Researcher: Which surface of the target does this binder cover? The target is 2-amino-4-hydroxy-6-hydroxymethyldihydropteridine pyrophosphokinase from Gammaproteobacteria, and the design is a 71-residue minibinder.

Target sequence: MNSSEAIPQRDRHLVIVSVGSNIDPETNLRKARHILDNEVELLGEATVIQTEPDGYQQQPDFLNGAYLLGTTLDYEDFNQYLKQVEKRLGRVKGPIKSGPRCIDLDIIIWDGNVVHSDYTDNKHYVIQPVDELIRNHSIRLCGQ

Starting binder: QTEVERLLEALVEVVEEALAAGGRDLDRYRRRFAAVYRELEREAQRLPPPEQENAMAQAREYGKYGFSSIQ

Co-folded model of the target and the binder:
Amino acid sequence: MNSSEAIPQRDRHLVIVSVGSNIDPETNLRKARHILDNEVELLGEATVIQTEPDGYQQQPDFLNGAYLLGTTLDYEDFNQYLKQVEKRLGRVKGPIKSGPRCIDLDIIIWDGNVVHSDYTDNKHYVIQPVDELIRNHSIRLCGQ
Amino acid sequence: QTEVERLLEALVEVVEEALAAGGRDLDRYRRRFAAVYRELEREAQRLPPPEQENAMAQAREYGKYGFSSIQ
């Protein structure tokens, strides 16, 4: 029996989203992946890496990854969707910027455009997983 | 600022005071932390379960990593 294949939509945006967590990170990354896989088109995922905290040091190490997604939502609506996913996973604002978090989901690449300073500022916990997806899926960045 | 956010802030303040004290009177700071933690636990019960879990997980990390840096 042949599996049903999704037909690509003409208005589909190709998006790379970074993910990070250092509170129950394996569980929270799994839950995030599950939500994204069921609610958006999950086209690929990067190898998860463990990184030391940047900024506030008195917290656990992070797990970081990235997802290649397809969506018909525009940028603002998709960003709002990701904020809703964070809230559904229980994100509560803590008192420390760059402090412990159950989940971060950030748009890094939007239709080949870099849209987040963590990529342009060369933050290794974003660069490594995002570049893996760029290479493995032959994604062309705009202006190259 | 929600009451849960205020209580999380109060937990961090206890740890910061303990750090500033350089390890003196550590048991008193741990007891103050525990008291604020119990208040947070009560307030967090009003949150949806995922948010309750996240708030309490943050609080545990503040205590674990904060006090271990002193000892």

Modeller: It covers a patch made mostly of loops, plus the end of a helix, where prolines, glycines and aliphatic side chains lie among glutamines and basic residues. The binder meets it with its first and third helices. Every structure and binding effect here is computed, and none is measured.

Researcher: What does N54Y do in the binder's third helix?

Modeller: It is predicted to weaken binding greatly. N54 nestles against target G90, V92 and C102 and hydrogen-bonds to the backbone of V92. With tyrosine, the binder has no reliable placement on the target. A bulky ring probably cannot fit where the small amide approaches the target's main chain.

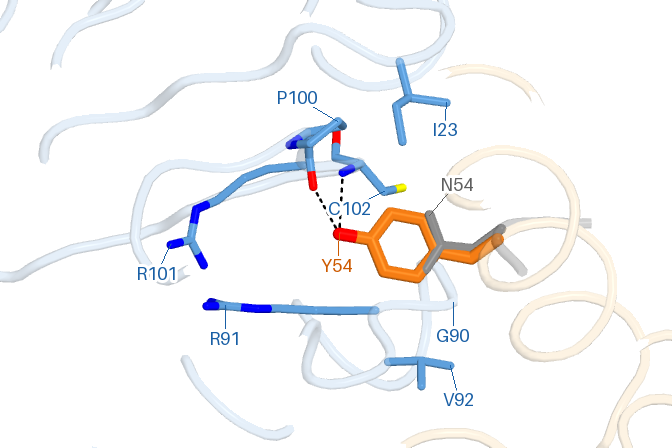
N54Y near target G90, V92 and C102, with the old side chain gray, the new one orange and target residues blue. The close-ups each come from a single predicted structure, whose polar contacts are dashed; only those that persist from model to model count as bonds in the text.

Researcher: And E51Q, a turn earlier on that helix?

Modeller: This variant outperforms the start in silico and becomes the working design. E51 forms a salt bridge with target K87, whereas Q51 hydrogen-bonds to that lysine's backbone. Both rest against target G90 and V92. An amide can donate a hydrogen bond, as a carboxylate cannot, which may suit the exposed backbone near the end of a helix.

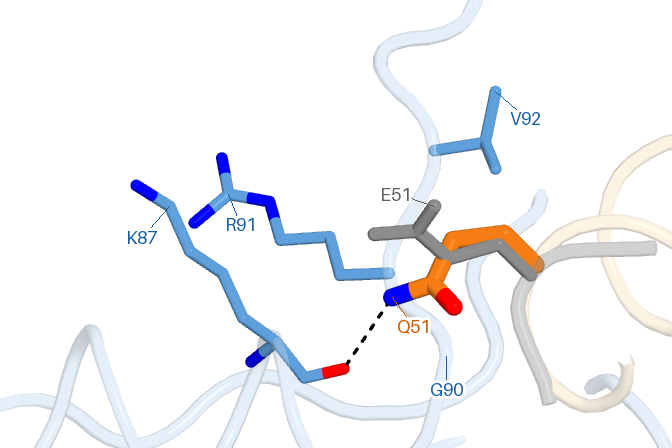
E51Q beside target K87, G90 and V92.

Researcher: What about Q51K at the same position?

Modeller: Lysine is predicted to weaken binding, so Q51 stays. Contact with target G90 and V92 survives, but the hydrogen bond to the K87 backbone goes. Bringing a positive charge near that target lysine may add to the cost.

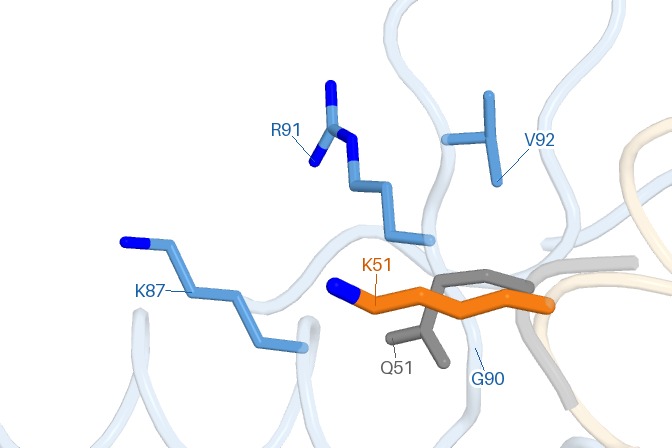
Q51K with target K87, G90 and V92.

Researcher: How does V4R fare, in the first helix?

Modeller: It underperforms the working design in silico. Valine and arginine alike only graze target V92, so the contacts do not explain the loss.

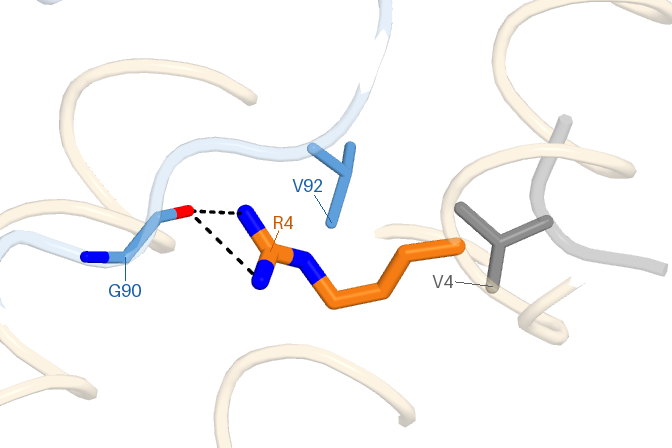
V4R near target G90 and V92.

Researcher: And L19P, farther along that helix?

Modeller: Predicted binding is about the same, and the swap is not kept. L19 brushes target Q58, while proline has no lasting contact with the target. Elsewhere, binder Y62 gains contact with target Y56. Proline usually disrupts helices, so any cost here may be small or offset by that gain.

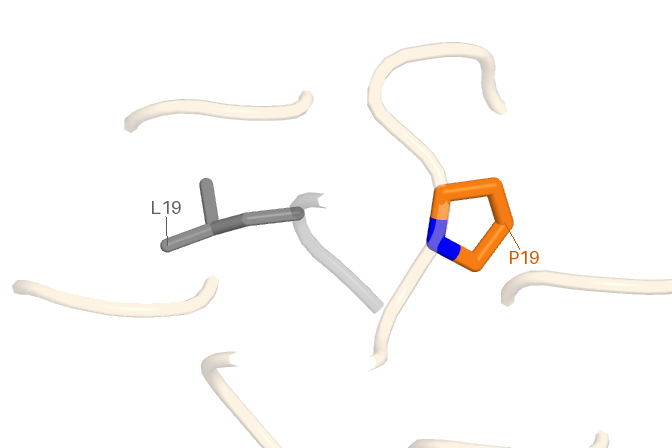
L19P, with the old binder laid onto the new pose and no target residue close enough to draw.

Researcher: Back in the third helix, what happens with N54R?

Modeller: The variant underperforms by a wide margin in silico. Asparagine's fit against target G90, V92 and C102 gives way to an uncertain binding arrangement. Arginine can donate hydrogen bonds too, so that ability alone seems insufficient without the appropriate length and shape.

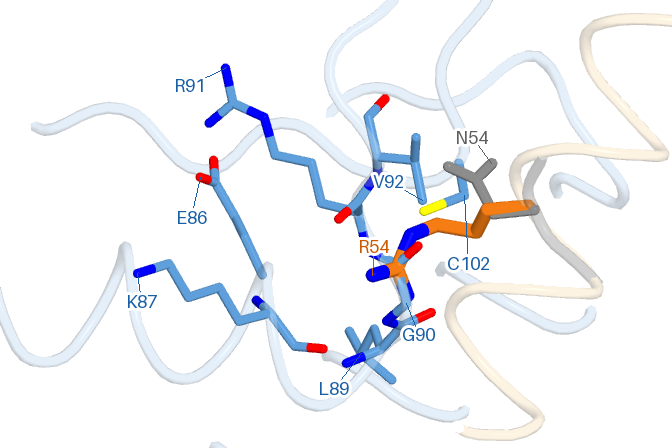
N54R laid onto the earlier design's pose, near target K87, G90, V92 and C102.

Researcher: What does L19Q give?

Modeller: It is predicted to strengthen binding, and it joins E51Q in the working design. Where leucine only skims target Q58, glutamine forms a hydrogen bond with it. The likely benefit is that a polar target side chain now has a matching partner.

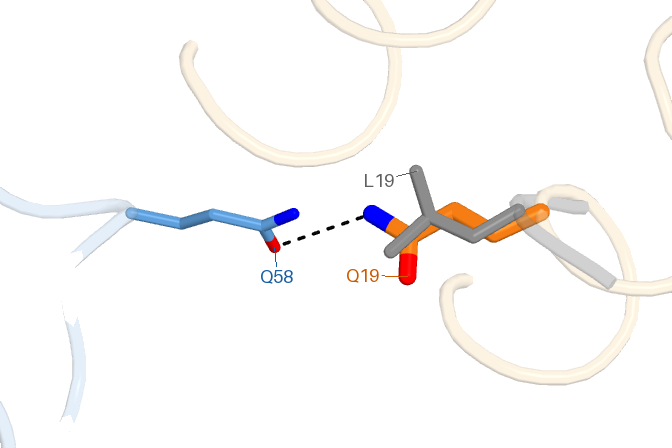
L19Q beside target Q58.

Researcher: How about A35E, in the second helix?

Modeller: The prediction is essentially unchanged, so A35 remains. Neither residue makes sustained contact with the target, which is consistent with a position that can take a charge without affecting the interface.

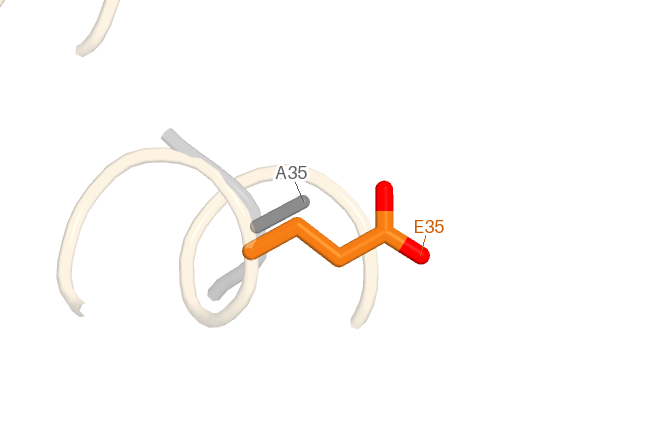
A35E, with no target residue near enough to show.

Researcher: And E9Y, in the first helix?

Modeller: That swap is predicted to weaken binding sharply. Both glutamate and tyrosine lie against target P95, so the contacts leave the drop unexplained. Aromatic rings often pair well with proline, but that general preference is a poor guide here.

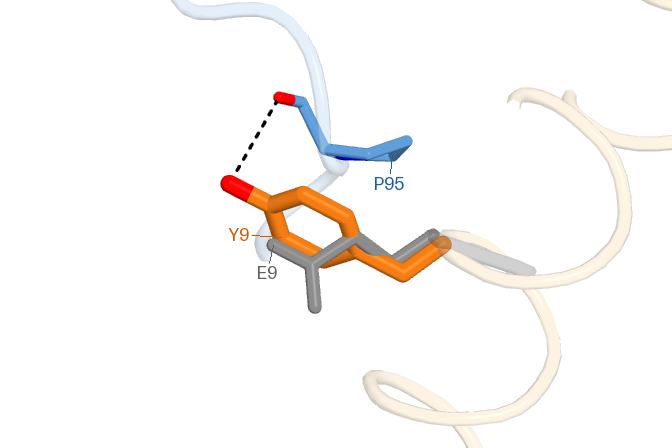
E9Y next to target P95.

Researcher: What about E5D, a turn before it?

Modeller: Aspartate underperforms in silico. E5 lies along target K93, whereas D5 makes only glancing contact with target V92 and K93. The charge is the same but the side chain is one methylene shorter, which suggests that reach matters.

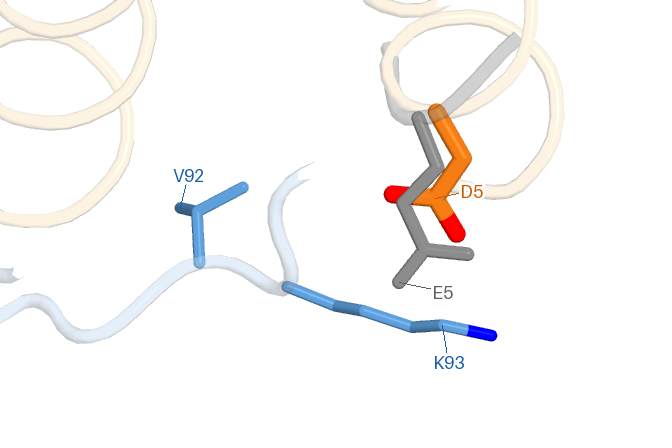
E5D with target V92 and K93.

Researcher: What does Y62I do in the third helix?

Modeller: It is predicted to weaken binding substantially. Y62 sits against target P95 and P100, while isoleucine loses P100 and hardly reaches P95. The broad aromatic side chain seems able to span these prolines in a way that a short, branched one cannot.

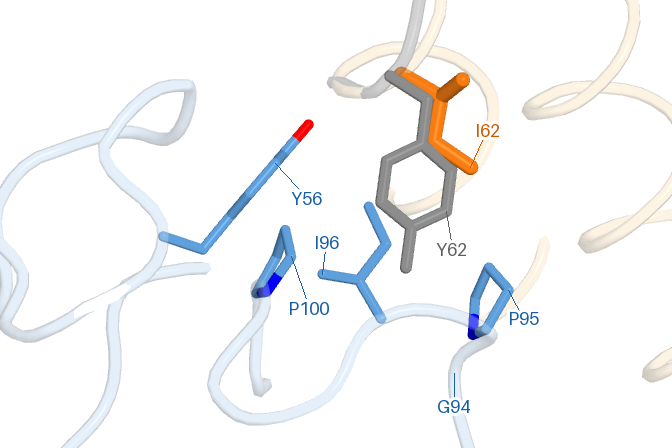
Y62I among target Y56, P95, I96 and P100.

Researcher: And Q51G?

Modeller: Glycine underperforms the working design in silico. Removing the side chain eliminates the hydrogen bond to target K87 and leaves only faint contact with target G90 and V92. Glycine's flexibility may also loosen the binder's helix.

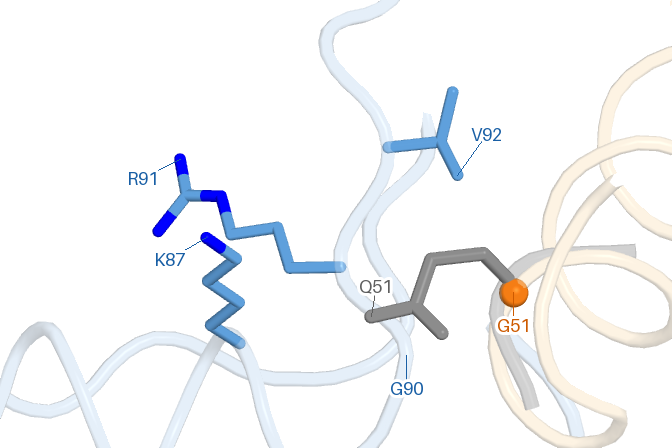
Q51G near target K87, G90 and V92.

Researcher: How does the charge reversal E5K fare?

Modeller: It is predicted to weaken binding. Glutamate's contact with target K93 is replaced by a light touch on K93 and G94, and binder V12 loses its contact with target P95. Repulsion between the lysines could shift the first helix. Taken with E5D, this suggests that both length and charge count.

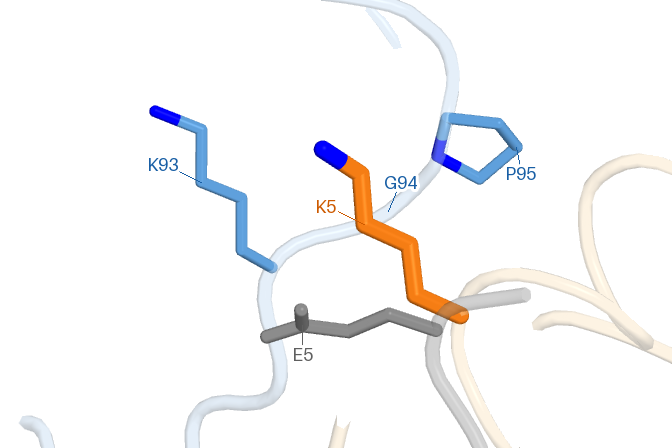
E5K beside target K93, G94 and P95.

Researcher: What happens with Q51T?

Modeller: In silico, it underperforms severely. Q51 reaches the backbone of target K87, but the threonine variant has no dependable pose from which to read contacts. Threonine is shorter and branches near its own backbone. Since glycine costs less, awkward shape may be adding to the loss of reach.

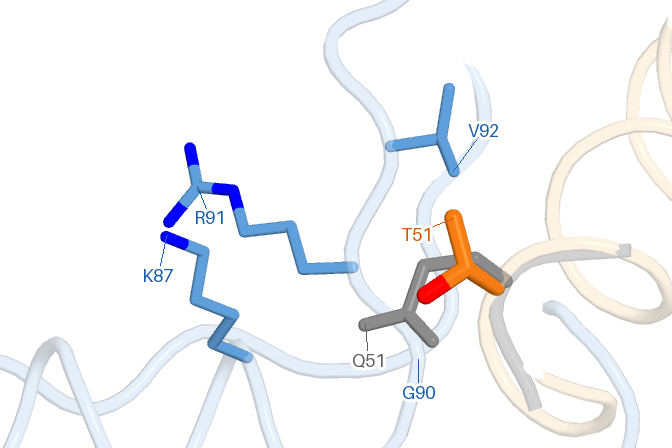
Q51T laid onto the earlier design's pose, with target K87, G90 and V92.

Researcher: And N54E?

Modeller: Glutamate is predicted to weaken binding greatly. In the current working design, N54 hydrogen-bonds to the backbone of target G90 and still fits against G90, V92 and C102. The variant cannot be placed with confidence. Glutamate is longer, charged and unable to donate that kind of bond, any of which could matter.

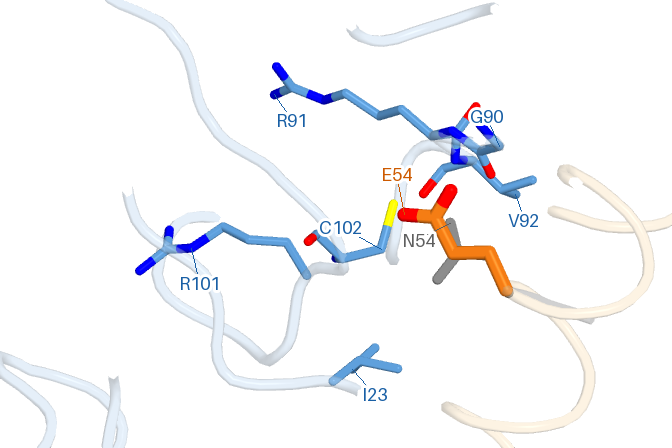
N54E superposed on the earlier design's pose, near target G90, V92 and C102.

Researcher: What about a hydrophobic residue there, N54I?

Modeller: It also underperforms heavily in silico, with no trustworthy pose. Isoleucine is nearer asparagine in size, but its branched side chain cannot hydrogen-bond to target G90. Together, the swaps at this position suggest a site that needs both a compact shape and an amide.

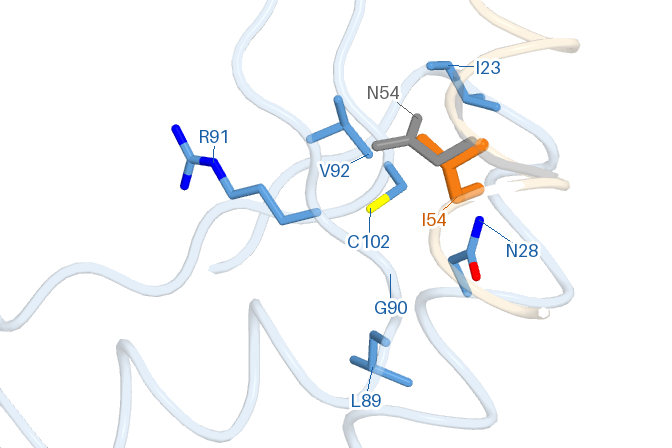
N54I among target I23, G90, V92 and C102.

Researcher: How does E61I fare, farther along the third helix?

Modeller: It is predicted to strengthen binding greatly and enters the working design. E61 rests only on target P60. I61 keeps that contact and adds target I23, Q59 and P100. These neighbours offer largely nonpolar surface, which isoleucine can probably cover without the cost of stripping water from a carboxylate.

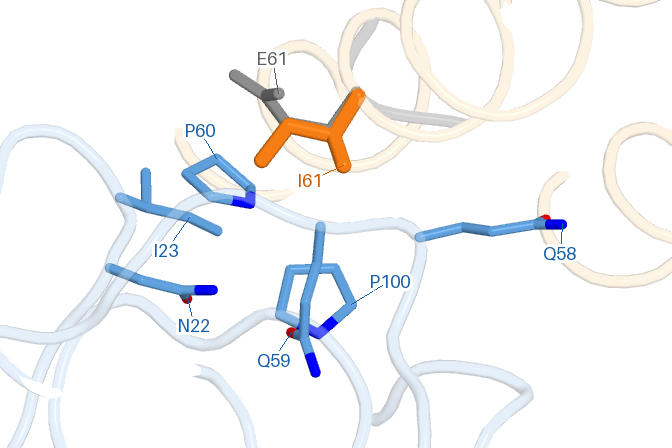
E61I with target I23, Q59, P60 and P100.

Researcher: And Q19R, in the first helix?

Modeller: It performs about the same in silico, so Q19 is retained. The hydrogen bond to target Q58 gives way to a marginal contact. The contacts do not explain why this costs so little, and the result cautions against crediting the L19Q gain entirely to that bond.

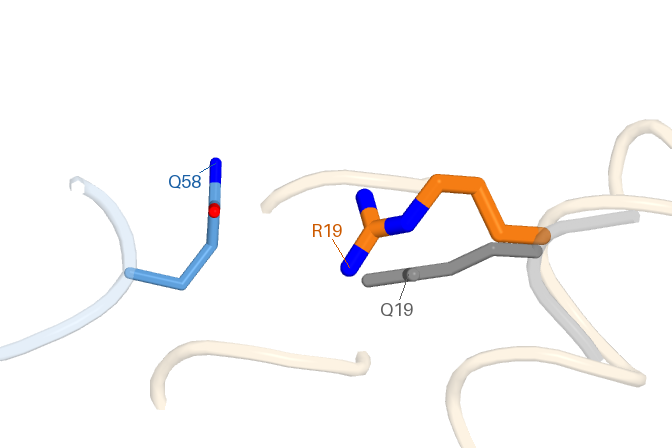
Q19R beside target Q58.

Researcher: Which design comes out best overall?

Modeller: The one carrying L19Q/E51Q/E61I, which far outperforms the start in silico and has a confidently predicted interface.

Its sequence is: QTEVERLLEALVEVVEEAQAAGGRDLDRYRRRFAAVYRELEREAQRLPPPQQENAMAQARIYGKYGFSSIQ

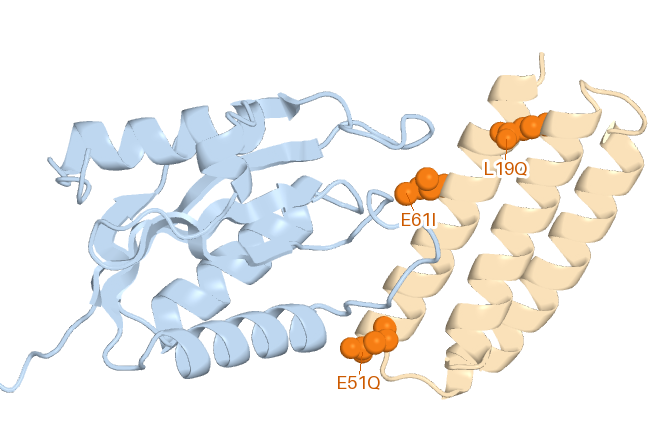
The whole final complex, with the target pale blue, the binder pale orange and the side chains changed by L19Q/E51Q/E61I as orange spheres.

Researcher: So what does this target want from a binder?

Modeller: The predictions favor a third helix that offers amides to the target's backbone and nonpolar surface to its prolines. On the polar side, binder Q51 reaches target K87, and binder N54 fits against target G90, V92 and C102. On the nonpolar side, binder I61 covers target I23, P60 and P100, while the ring of binder Y62 spans target P95 and P100. In the first helix, they favor keeping glutamate at positions 5 and 9, beside target K93 and P95 respectively. Position 19, near target Q58, does best with a long polar residue, either glutamine or arginine.

Other modelled contacts are untested by any swap. Binder L8 and V12 lie against target P95, binder Q58 hydrogen-bonds to the backbone of target V92, and binder Y65 and S69 meet target Q58.

The predictions argue most strongly against replacing binder N54, or putting threonine at 51, isoleucine at 62 or tyrosine at 9. They also disfavor a charged residue or glycine at 51, aspartate or lysine at 5, arginine at 4, and leaving a glutamate at 61 against the target's nonpolar patch.